Mutating an antibody Fv against the S1 motif domain of RRP5

The surface this antibody covers is a set of strands and adjoining loops, where lysines and arginines surround an exposed methionine and phenylalanine. It belongs to the S1 motif domain of the rRNA biogenesis protein RRP5 from Arabidopsis thaliana. All structures and binding effects described here come from computation, and none has been measured.

Target sequence: DMGVQGYVKNTMSKGCFIILSRTVEAKVRLSNLCDTFVKEPEKEFPVGKLVTGRVLNVEPLSKRIEVTLK

Starting Fv: VH: EVKLVESGGGLVQPGGSLSLSCAASGFTFSDDYMTWVRQPPGKALEWLALILSEWWDDTTEYSASVKGRFTISRDNSQSILYLQMNALRAEDSATYYCTRGTSSDVPPAYWGQGTTLTVSS VL: DIQMTQSPASLSVSVGETVTITCRATKNVKNQVAWYQQKQGRSPQLLVYAASNLADGVPSRFSGSGSGTQFSLRINSLQSEDFGNYYCQHQLNFHITFGGGTKLEIK

Predicted structure:
């Protein structure tokens, strides 16, 4: 439940990769990009967009992080 | 040591179907994204499809040239990548490469040796 | 769709010369451009990624530059083993497009 800030690294049909630091990236599911349905995620969340969200889940050994932007 | 071995190429008539496979070893297969790239004889490389890691629920992306005809899939338990090709055309004749990438900003550095598909009457 | 226009299509040069191959993207691809070398009958080998980073084991005579829409691969002091085909490639948003290739031939 930690607040984070990062940049969109890649945008796909099912969500985004965001970069939180040089070596740390996170997944944002499509449903967690916005409070409303996102029809065109690549246009609404282009690579390089600054985003702010919070951590939903961290898998310790794999360093897999899931974030919401809602 | 990373190893990618493609198989399943051959001779197919126009309109036919063929499934390619790629056996992977030497890395944690489910952690990486995989692609298929083809090269017709004497022509340029052409990316066909990409499948993301298990972390991304094996999410797929396709080039416009093959979307709707080709399906990329993976068996993470057996470390095998697949390409199902339907409605084959003469222009699909090529050497098909299995490739592996490790992150979104590093392109595939690991390529198999390829398997050849010929679509001919 | 983002297209990569690679030039020239072919070059005929001598060992020891310096060559530059260029690639232009139809949209801003940031620095997400790579260069591959392919010798006849072989699989492609990665030379440069993220526009300017040399892949492991690639000789320092290779260098990449550019950002946005304009990219170059430079080969200084060309060696006999450098002849072959070269491809630029982008992978913005996991959509991959290769350039048309450059055939580098001995003069």
């Amino acid at each position: 439940d930690m607040g984070v800030q990062g940049y969109v690294k890649n945008t796909m049909s099912k969500g985004c990769f965001i970069i939180l630091s040089r070596t740390v990236e996170a997944k944002v599911r499509l449903s967690n990009l916005c409070d409303t349905f996102v029809k065109e995620p690549e246009k609404e969340f282009p690579v390089g967009k600054l985003v702010t969200g919070r951590v939903l889940n961290v898998e310790p050994l794999s360093k897999r992080i899931e974030v919401t932007l809602k | 040591e990373v190893k990618l071995v493609e198989s399943g190429g051959g001779l197919v008539q126009p309109g036919g179907s063929l499934s390619l496979s790629c056996a992977a070893s030497g890395f944690t297969f489910s952690d990486d994204y995989m692609t298929w790239v083809r090269q017709p004889p004497g022509k340029a490389l052409e990316w066909l499809a990409l499948i993301l890691s298990e972390w991304w629920d094996d999410t797929t992306e396709y080039s416009a040239s093959v979307k709707g005809r080709f399906t990329i899939s993976r068996d993470n338990s057996q470390s095998i990548l697949y390409l199902q090709m339907n409605a084959l055309r003469a222009e699909d004749s090529a050497t098909y490469y299995c490739t592996r990438g490790t992150s979104s900003d590093v392109p595939p550095a690991y390529w198999g040796q390829g398997t050849t598909l010929t679509v001919s009457s | 769709d983002i297209q990569m226009t690679q030039s020239p299509a072919s070059l005929s040069v001598s060992v020891g010369e310096t060559v530059t191959i260029t690639c232009r993207a139809t949209k801003n691809v940031k620095n997400q451009v790579a260069w591959y070398q392919q010798k006849q009958g072989r699989s492609p080998q990665l030379l440069v990624y993220a526009a300017s980073n040399l892949a492991d084991g690639v000789p320092s005579r290779f260098s990449g530059s550019g950002s946005g829409t304009q990219f170059s691969l430079r080969i200084n002091s060309l060696q006999s083993e450098d002849f072959g085909n070269y491809y630029c490639q982008h992978q913005l948003n996991f959509h991959i497009t290769f350039g048309g290739g450059t055939k580098l031939e001995i003069k």

HC and LC denote the antibody's heavy and light chains, numbered sequentially along each chain rather than by an antibody scheme. In the starting model, HC W55 and W56 lie against target K27, with W56 also covering target M12 and F17. HC D31, D57 and D105 form salt bridges with target R64, R29 and K9, respectively, while CDR-H3 and CDR-L3 meet at target N10. Each mutant is made from the current lead and compared with it, beginning with the starting Fv.

The first mutant, HC S104P with LC V33L/A55E, is predicted to be severely damaging. HC S104, in CDR-H3, hydrogen bonds to target K9 and N10, whereas the LC positions, in CDR-L1 and CDR-L2, make no steady contact. The mutant has no reliable binding pose. Proline's lack of hydrogen bond donors is one possible cause.

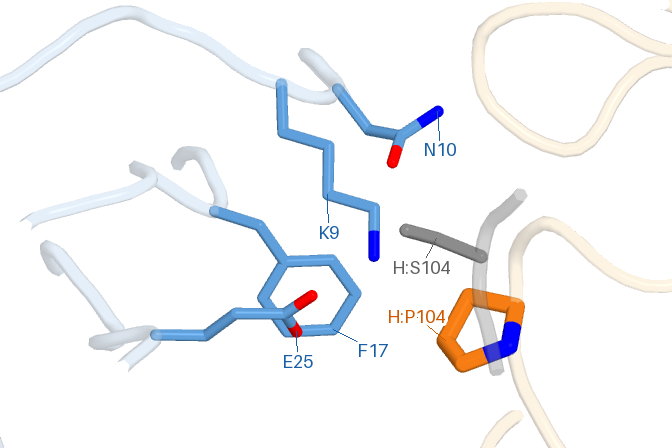
HC S104P near target K9, N10, F17 and E25, with the old side chain gray, the new one orange and target residues blue. Throughout, dashed lines are the polar contacts of just the one model drawn; the text counts only contacts that most of the models share.

HC W55R with LC F94P is also predicted to be very damaging. HC W55, in CDR-H2, rests against target K27, R64 and I65, and LC F94, in CDR-L3, against target N10, M12 and F17. No dependable pose remains. Both aromatic rings are gone, and the arginine may be repelled by its basic surroundings.

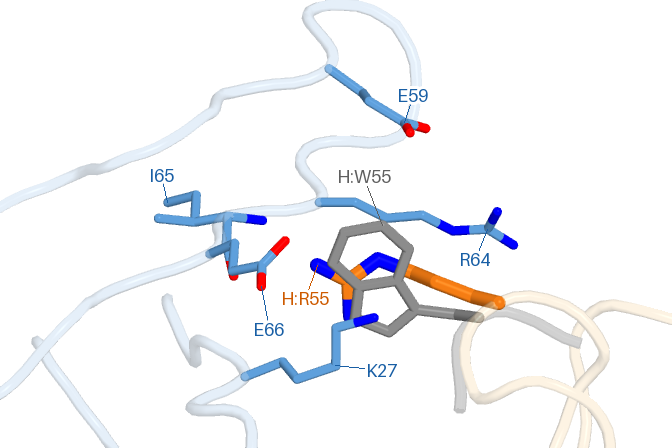
HC W55R, laid onto the earlier design's pose, near target K27, R64, I65 and E66.

On its own, HC S104P is predicted to be damaging. The serine's bonds to target K9 and N10 give way to an uncertain pose, so the proline is harmful even without the accompanying LC mutations.

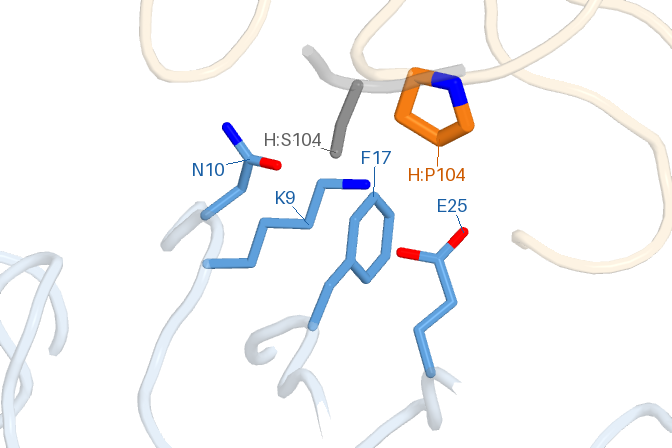
HC S104P beside target K9, N10, F17 and E25.

LC N31D/Q32L, in CDR-L1, is predicted to be advantageous. Position 31 makes no steady contact before or after. LC Q32 only grazes target K9 and N10, but the leucine settles against target V47, a suitably nonpolar partner. HC S104 and LC Q91 gain backbone hydrogen bonds to target N10, and LC N93 reaches target E42, while LC F94 loses target M12. The leucine is a plausible source of the gain, though it is not tested alone. This mutant becomes the current lead.

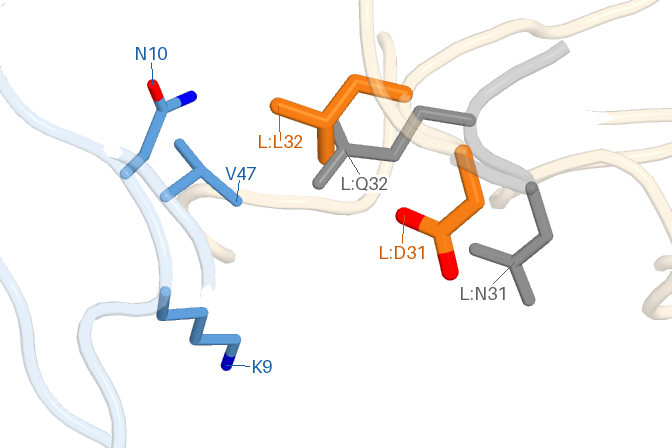
LC N31D/Q32L with target K9, N10 and V47.

Combining HC W55Q with LC N93S is predicted to be strongly damaging. In the lead, HC W55 lies along target K27 and R64, and LC N93, in CDR-L3, hydrogen bonds to target N10 and the backbone of T11. The mutant cannot be placed with confidence. Glutamine lacks the broad ring, and serine may be too short to reach target T11.

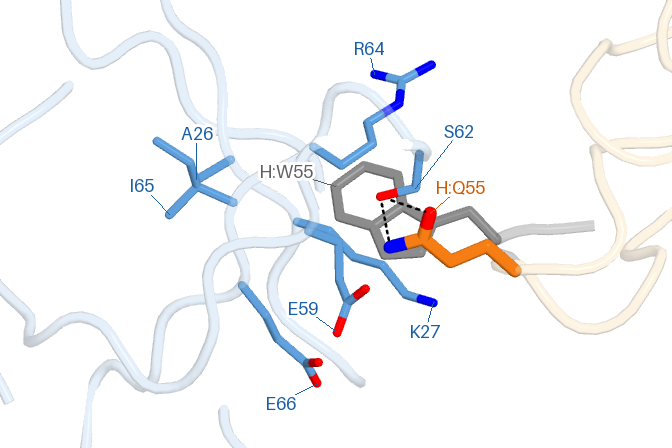
HC W55Q near target K27, R64, I65 and E66.

For HC S103D with LC N93L, the predicted effect is severely damaging. HC S103, in CDR-H3, just brushes target K9 and E25, and the mutant's pose is unresolved. An aspartate could repel target E25, and a leucine side chain cannot reproduce the bond from LC N93 to the target T11 backbone.

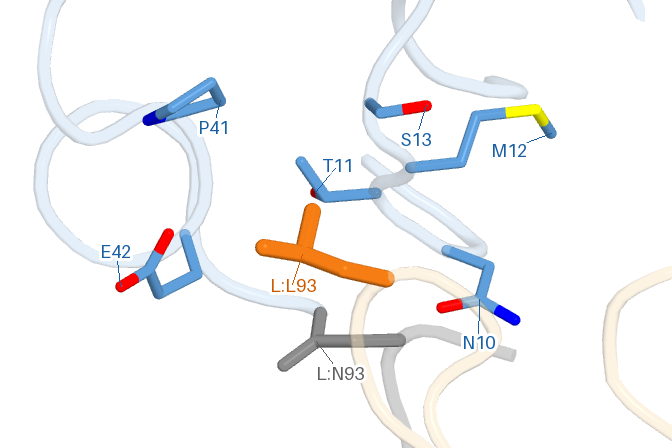
LC N93L near target N10, T11, M12 and E42.

HC S104P, now made in the current lead, is predicted to be highly damaging. Here the serine has a backbone hydrogen bond to target N10 and touches target F17. With proline no clear pose emerges, perhaps because its ring constrains a backbone that takes part in binding.

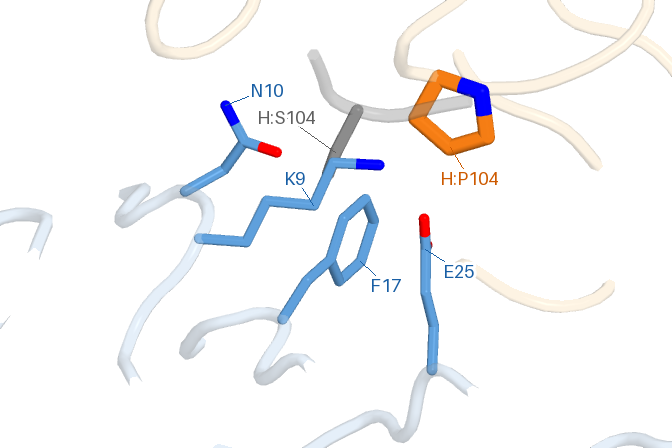
HC S104P with target K9, N10, F17 and E25.

HC S30G/D57T is predicted to be very damaging. HC S30, in CDR-H1, has only a glancing contact with target R64, while HC D57, in CDR-H2, pairs with target R29. The mutant finds no convincing pose. It gives up a charge pair and may loosen CDR-H1, and these effects cannot be separated.

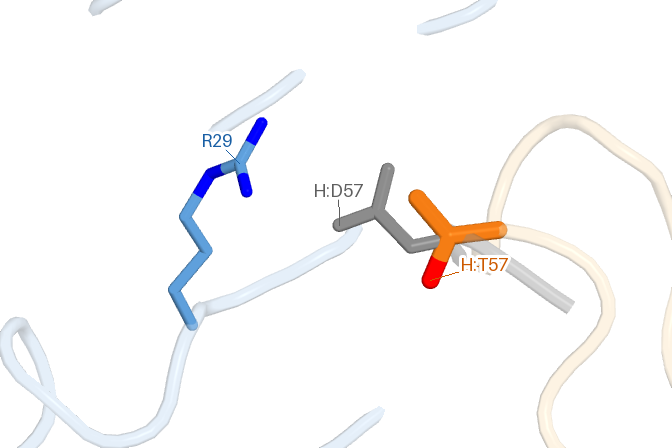
HC D57T beside target R29.

HC S104T is predicted to be strongly damaging. Threonine keeps the hydroxyl and adds only a methyl group, yet the arrangement against target N10 and F17 is no longer modelled reliably. Together with the proline results, this suggests a tight site with little room for extra bulk or altered backbone geometry.

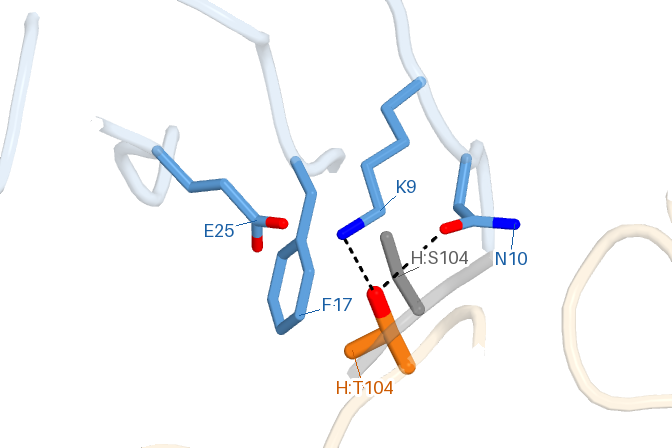
HC S104T with target K9, N10, F17 and E25.

HC S53D/D57G with LC Q91N is predicted to be highly advantageous. In CDR-H2, position 53 goes from no steady contact to a salt bridge with target K27, while the glycine gives up the bridge to target R29. In CDR-L3, position 91 keeps its backbone bond to target N10. HC W55 moves its backbone hydrogen bond from target K27 to R29, leaves target I65 and lies against target R29 and E66, and HC W56 loses target C16. The new charge and a more flexible loop may allow this reseating, but no single mutation can be credited. All three are carried forward, showing that the HC D57 salt bridge is dispensable in this combination.

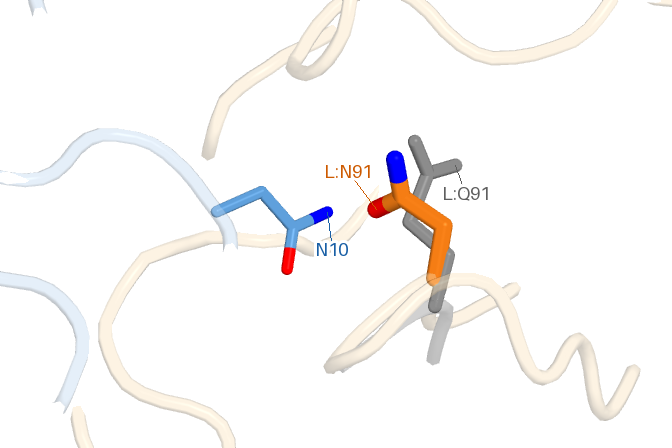
LC Q91N beside target N10.

HC P108A, in CDR-H3, is predicted to be advantageous. Neither residue makes steady contact with the target, but HC S104 gains a backbone hydrogen bond to target E25. The effect is probably indirect, with removal of the proline letting the loop adjust. The alanine joins the current lead.

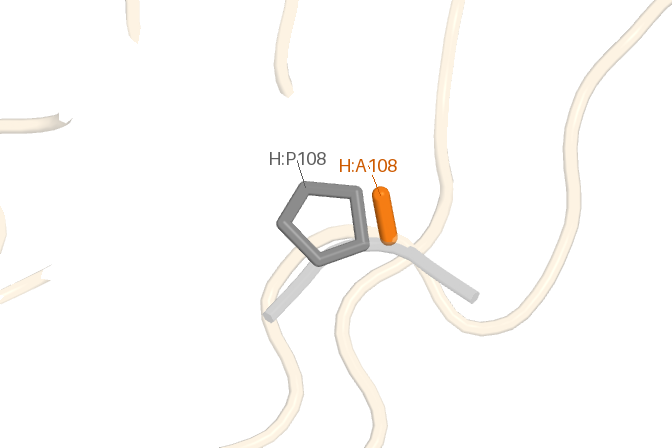
HC P108A, with no target residue close enough to be drawn.

The single mutation HC W56Q is predicted to be severely damaging. This CDR-H2 tryptophan spans target M12, K14, G15, F17, K27 and V28, whereas glutamine merely skims F17 and K27. LC L32 also loses target V47. A slim polar side chain apparently cannot cover the nonpolar surface formed partly by the methionine, phenylalanine and lysine stems.

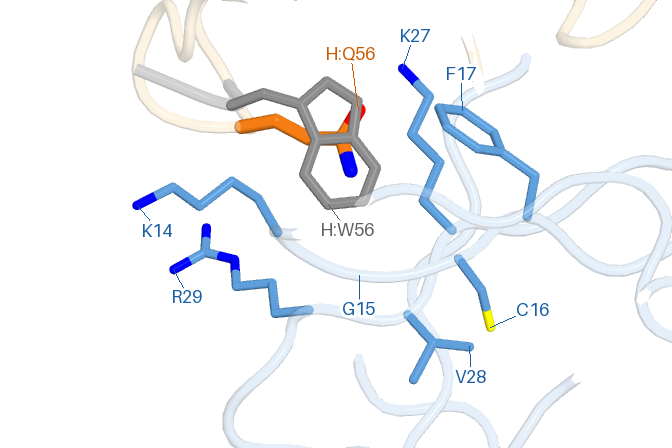
HC W56Q near target K14, G15, F17, K27 and V28.

With HC D53P, the prediction is again strongly damaging. The aspartate's earlier bridge to target K27 is not steady in the current lead, and proline makes no steady contact either. HC W55, however, loses target R29 and E66, and its backbone bond returns to target K27. Position 53 therefore seems to influence how CDR-H2 presents the tryptophan.

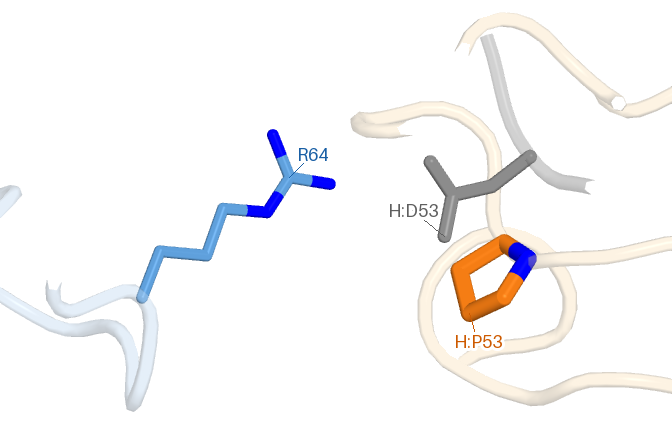
HC D53P with target R64.

HC D32N with LC L32D/N93R is predicted to be very damaging. HC D32, in CDR-H1, has no steady contact, but LC L32 leans on target V47 and LC N93 bonds to target N10 and T11. No trustworthy pose is found. A charge is a poor partner for valine, and arginine may be too long for the asparagine's site.

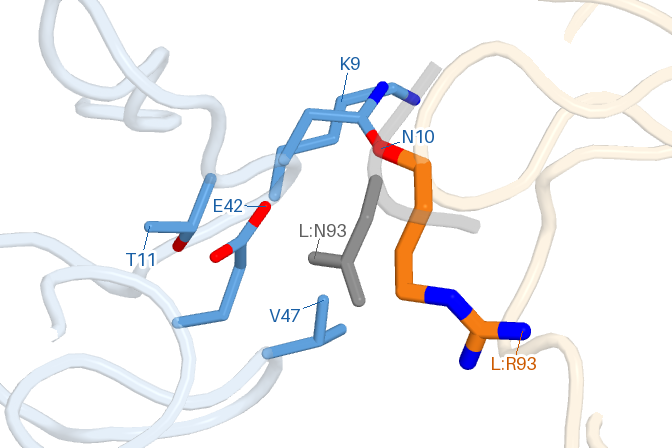
LC N93R near target K9, N10, T11, E42 and V47.

Although chemically conservative, HC D31E/W56Y with LC L32F is predicted to be highly damaging. HC D31, in CDR-H1, lies at the fringe near target S62 and R64, and the mutant's placement is uncertain. Tyrosine may cover too little of the patch around target F17, or phenylalanine may crowd target V47.

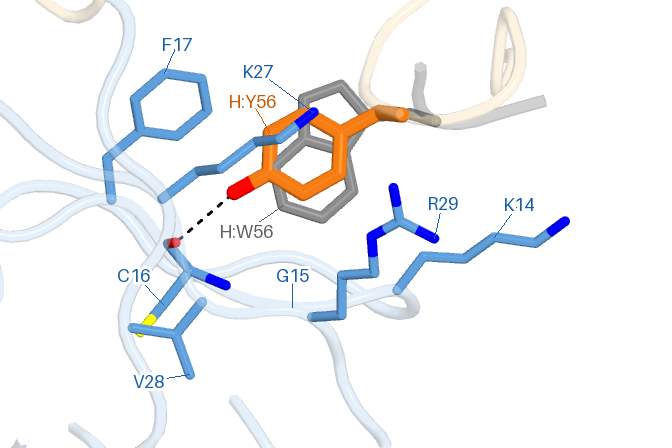
HC W56Y near target K14, G15, F17, K27 and V28.

HC W56F/S104R with LC N93S is predicted to be severely damaging, and it yields no reliable pose. It shrinks the ring over target M12 and F17 and shortens the side chain that bonds to target T11. It also puts a long cation where HC S104 bonds to target N10 and E25. Any of these could be responsible.

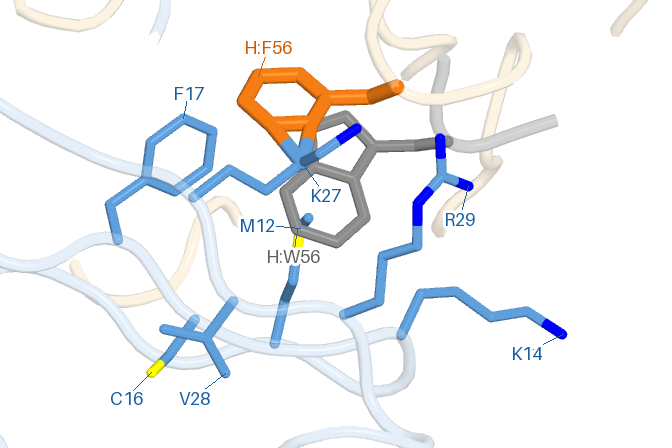
HC W56F near target M12, K14, F17, K27 and V28.

Restoring two starting residues, HC D53S with LC L32Q, is predicted to be strongly damaging. HC D53 has no steady contact to lose, LC L32 touches target V47, and the mutant has no well-defined pose. At least one of the two appears important to the current lead.

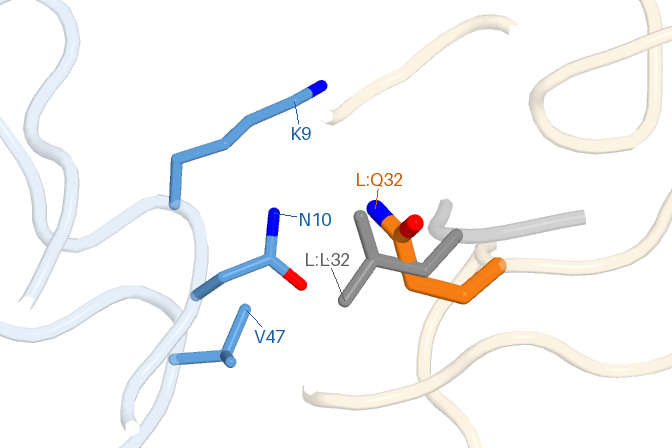
LC L32Q with target K9, N10 and V47.

HC D105Y with LC D31S/L32S is predicted to be very damaging. In CDR-H3, HC D105 forms a salt bridge with target K9, despite lying near the like charge of target E25. Tyrosine instead rests against target K9, I19 and T23. LC position 31 loses a faint contact with target K9, and LC S32 trades target V47 for a hydrogen bond to K9. Elsewhere, LC S52 bonds to target R22 and HC W56 regains target C16. However, HC S104 loses its backbone bond to target N10, HC T59 leaves target K14 and LC K30 leaves target V47. The new contacts apparently do not make up for those lost.

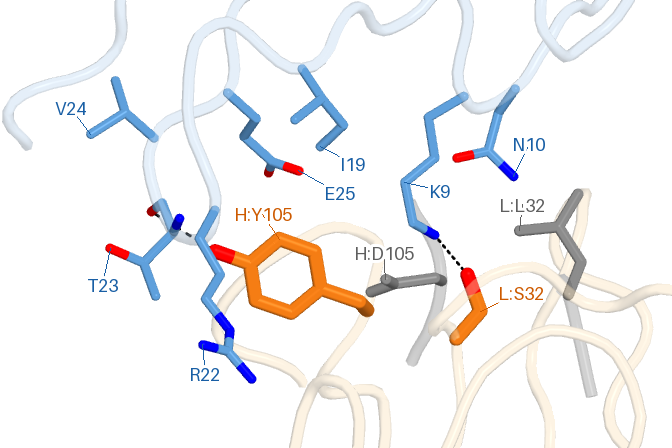
HC D105Y and LC L32S near target K9, N10, I19, R22, T23 and E25.

The best design overall carries HC S53D/D57G/P108A and LC N31D/Q32L/Q91N. It is predicted to bind far better than the starting Fv, and its interface is modelled with confidence.

Final Fv: VH: EVKLVESGGGLVQPGGSLSLSCAASGFTFSDDYMTWVRQPPGKALEWLALILDEWWGDTTEYSASVKGRFTISRDNSQSILYLQMNALRAEDSATYYCTRGTSSDVPAAYWGQGTTLTVSS VL: DIQMTQSPASLSVSVGETVTITCRATKNVKDLVAWYQQKQGRSPQLLVYAASNLADGVPSRFSGSGSGTQFSLRINSLQSEDFGNYYCQHNLNFHITFGGGTKLEIK

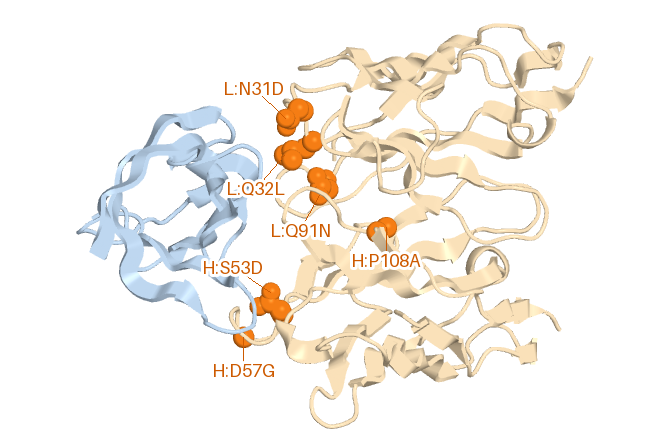
The final complex, with the target pale blue, the Fv pale orange and side chains that differ from the start shown as orange spheres.

For this target, the predictions favor a broad aromatic ring over target M12, F17 and K27, supplied by HC W56, with HC W55 alongside against target K27, R29 and E66. They favor a small serine at HC 104 for hydrogen bonds to target N10 and E25. The preferred design also has an aspartate at HC 105 facing target K9, asparagines at LC 91 and 93 around target N10 and T11, LC F94 on the nonpolar patch and a leucine at LC 32 against target V47. Support for these residues, and for HC W55 and G57, comes from modelled contacts and combined mutations only. Away from steady contact, aspartate at HC 53 and alanine at HC 108 are each favored over proline, probably through loop shape. The predictions argue against glutamine at HC 56, against proline or even threonine at HC 104 and, less directly, against replacing HC W55, LC L32 or LC N93.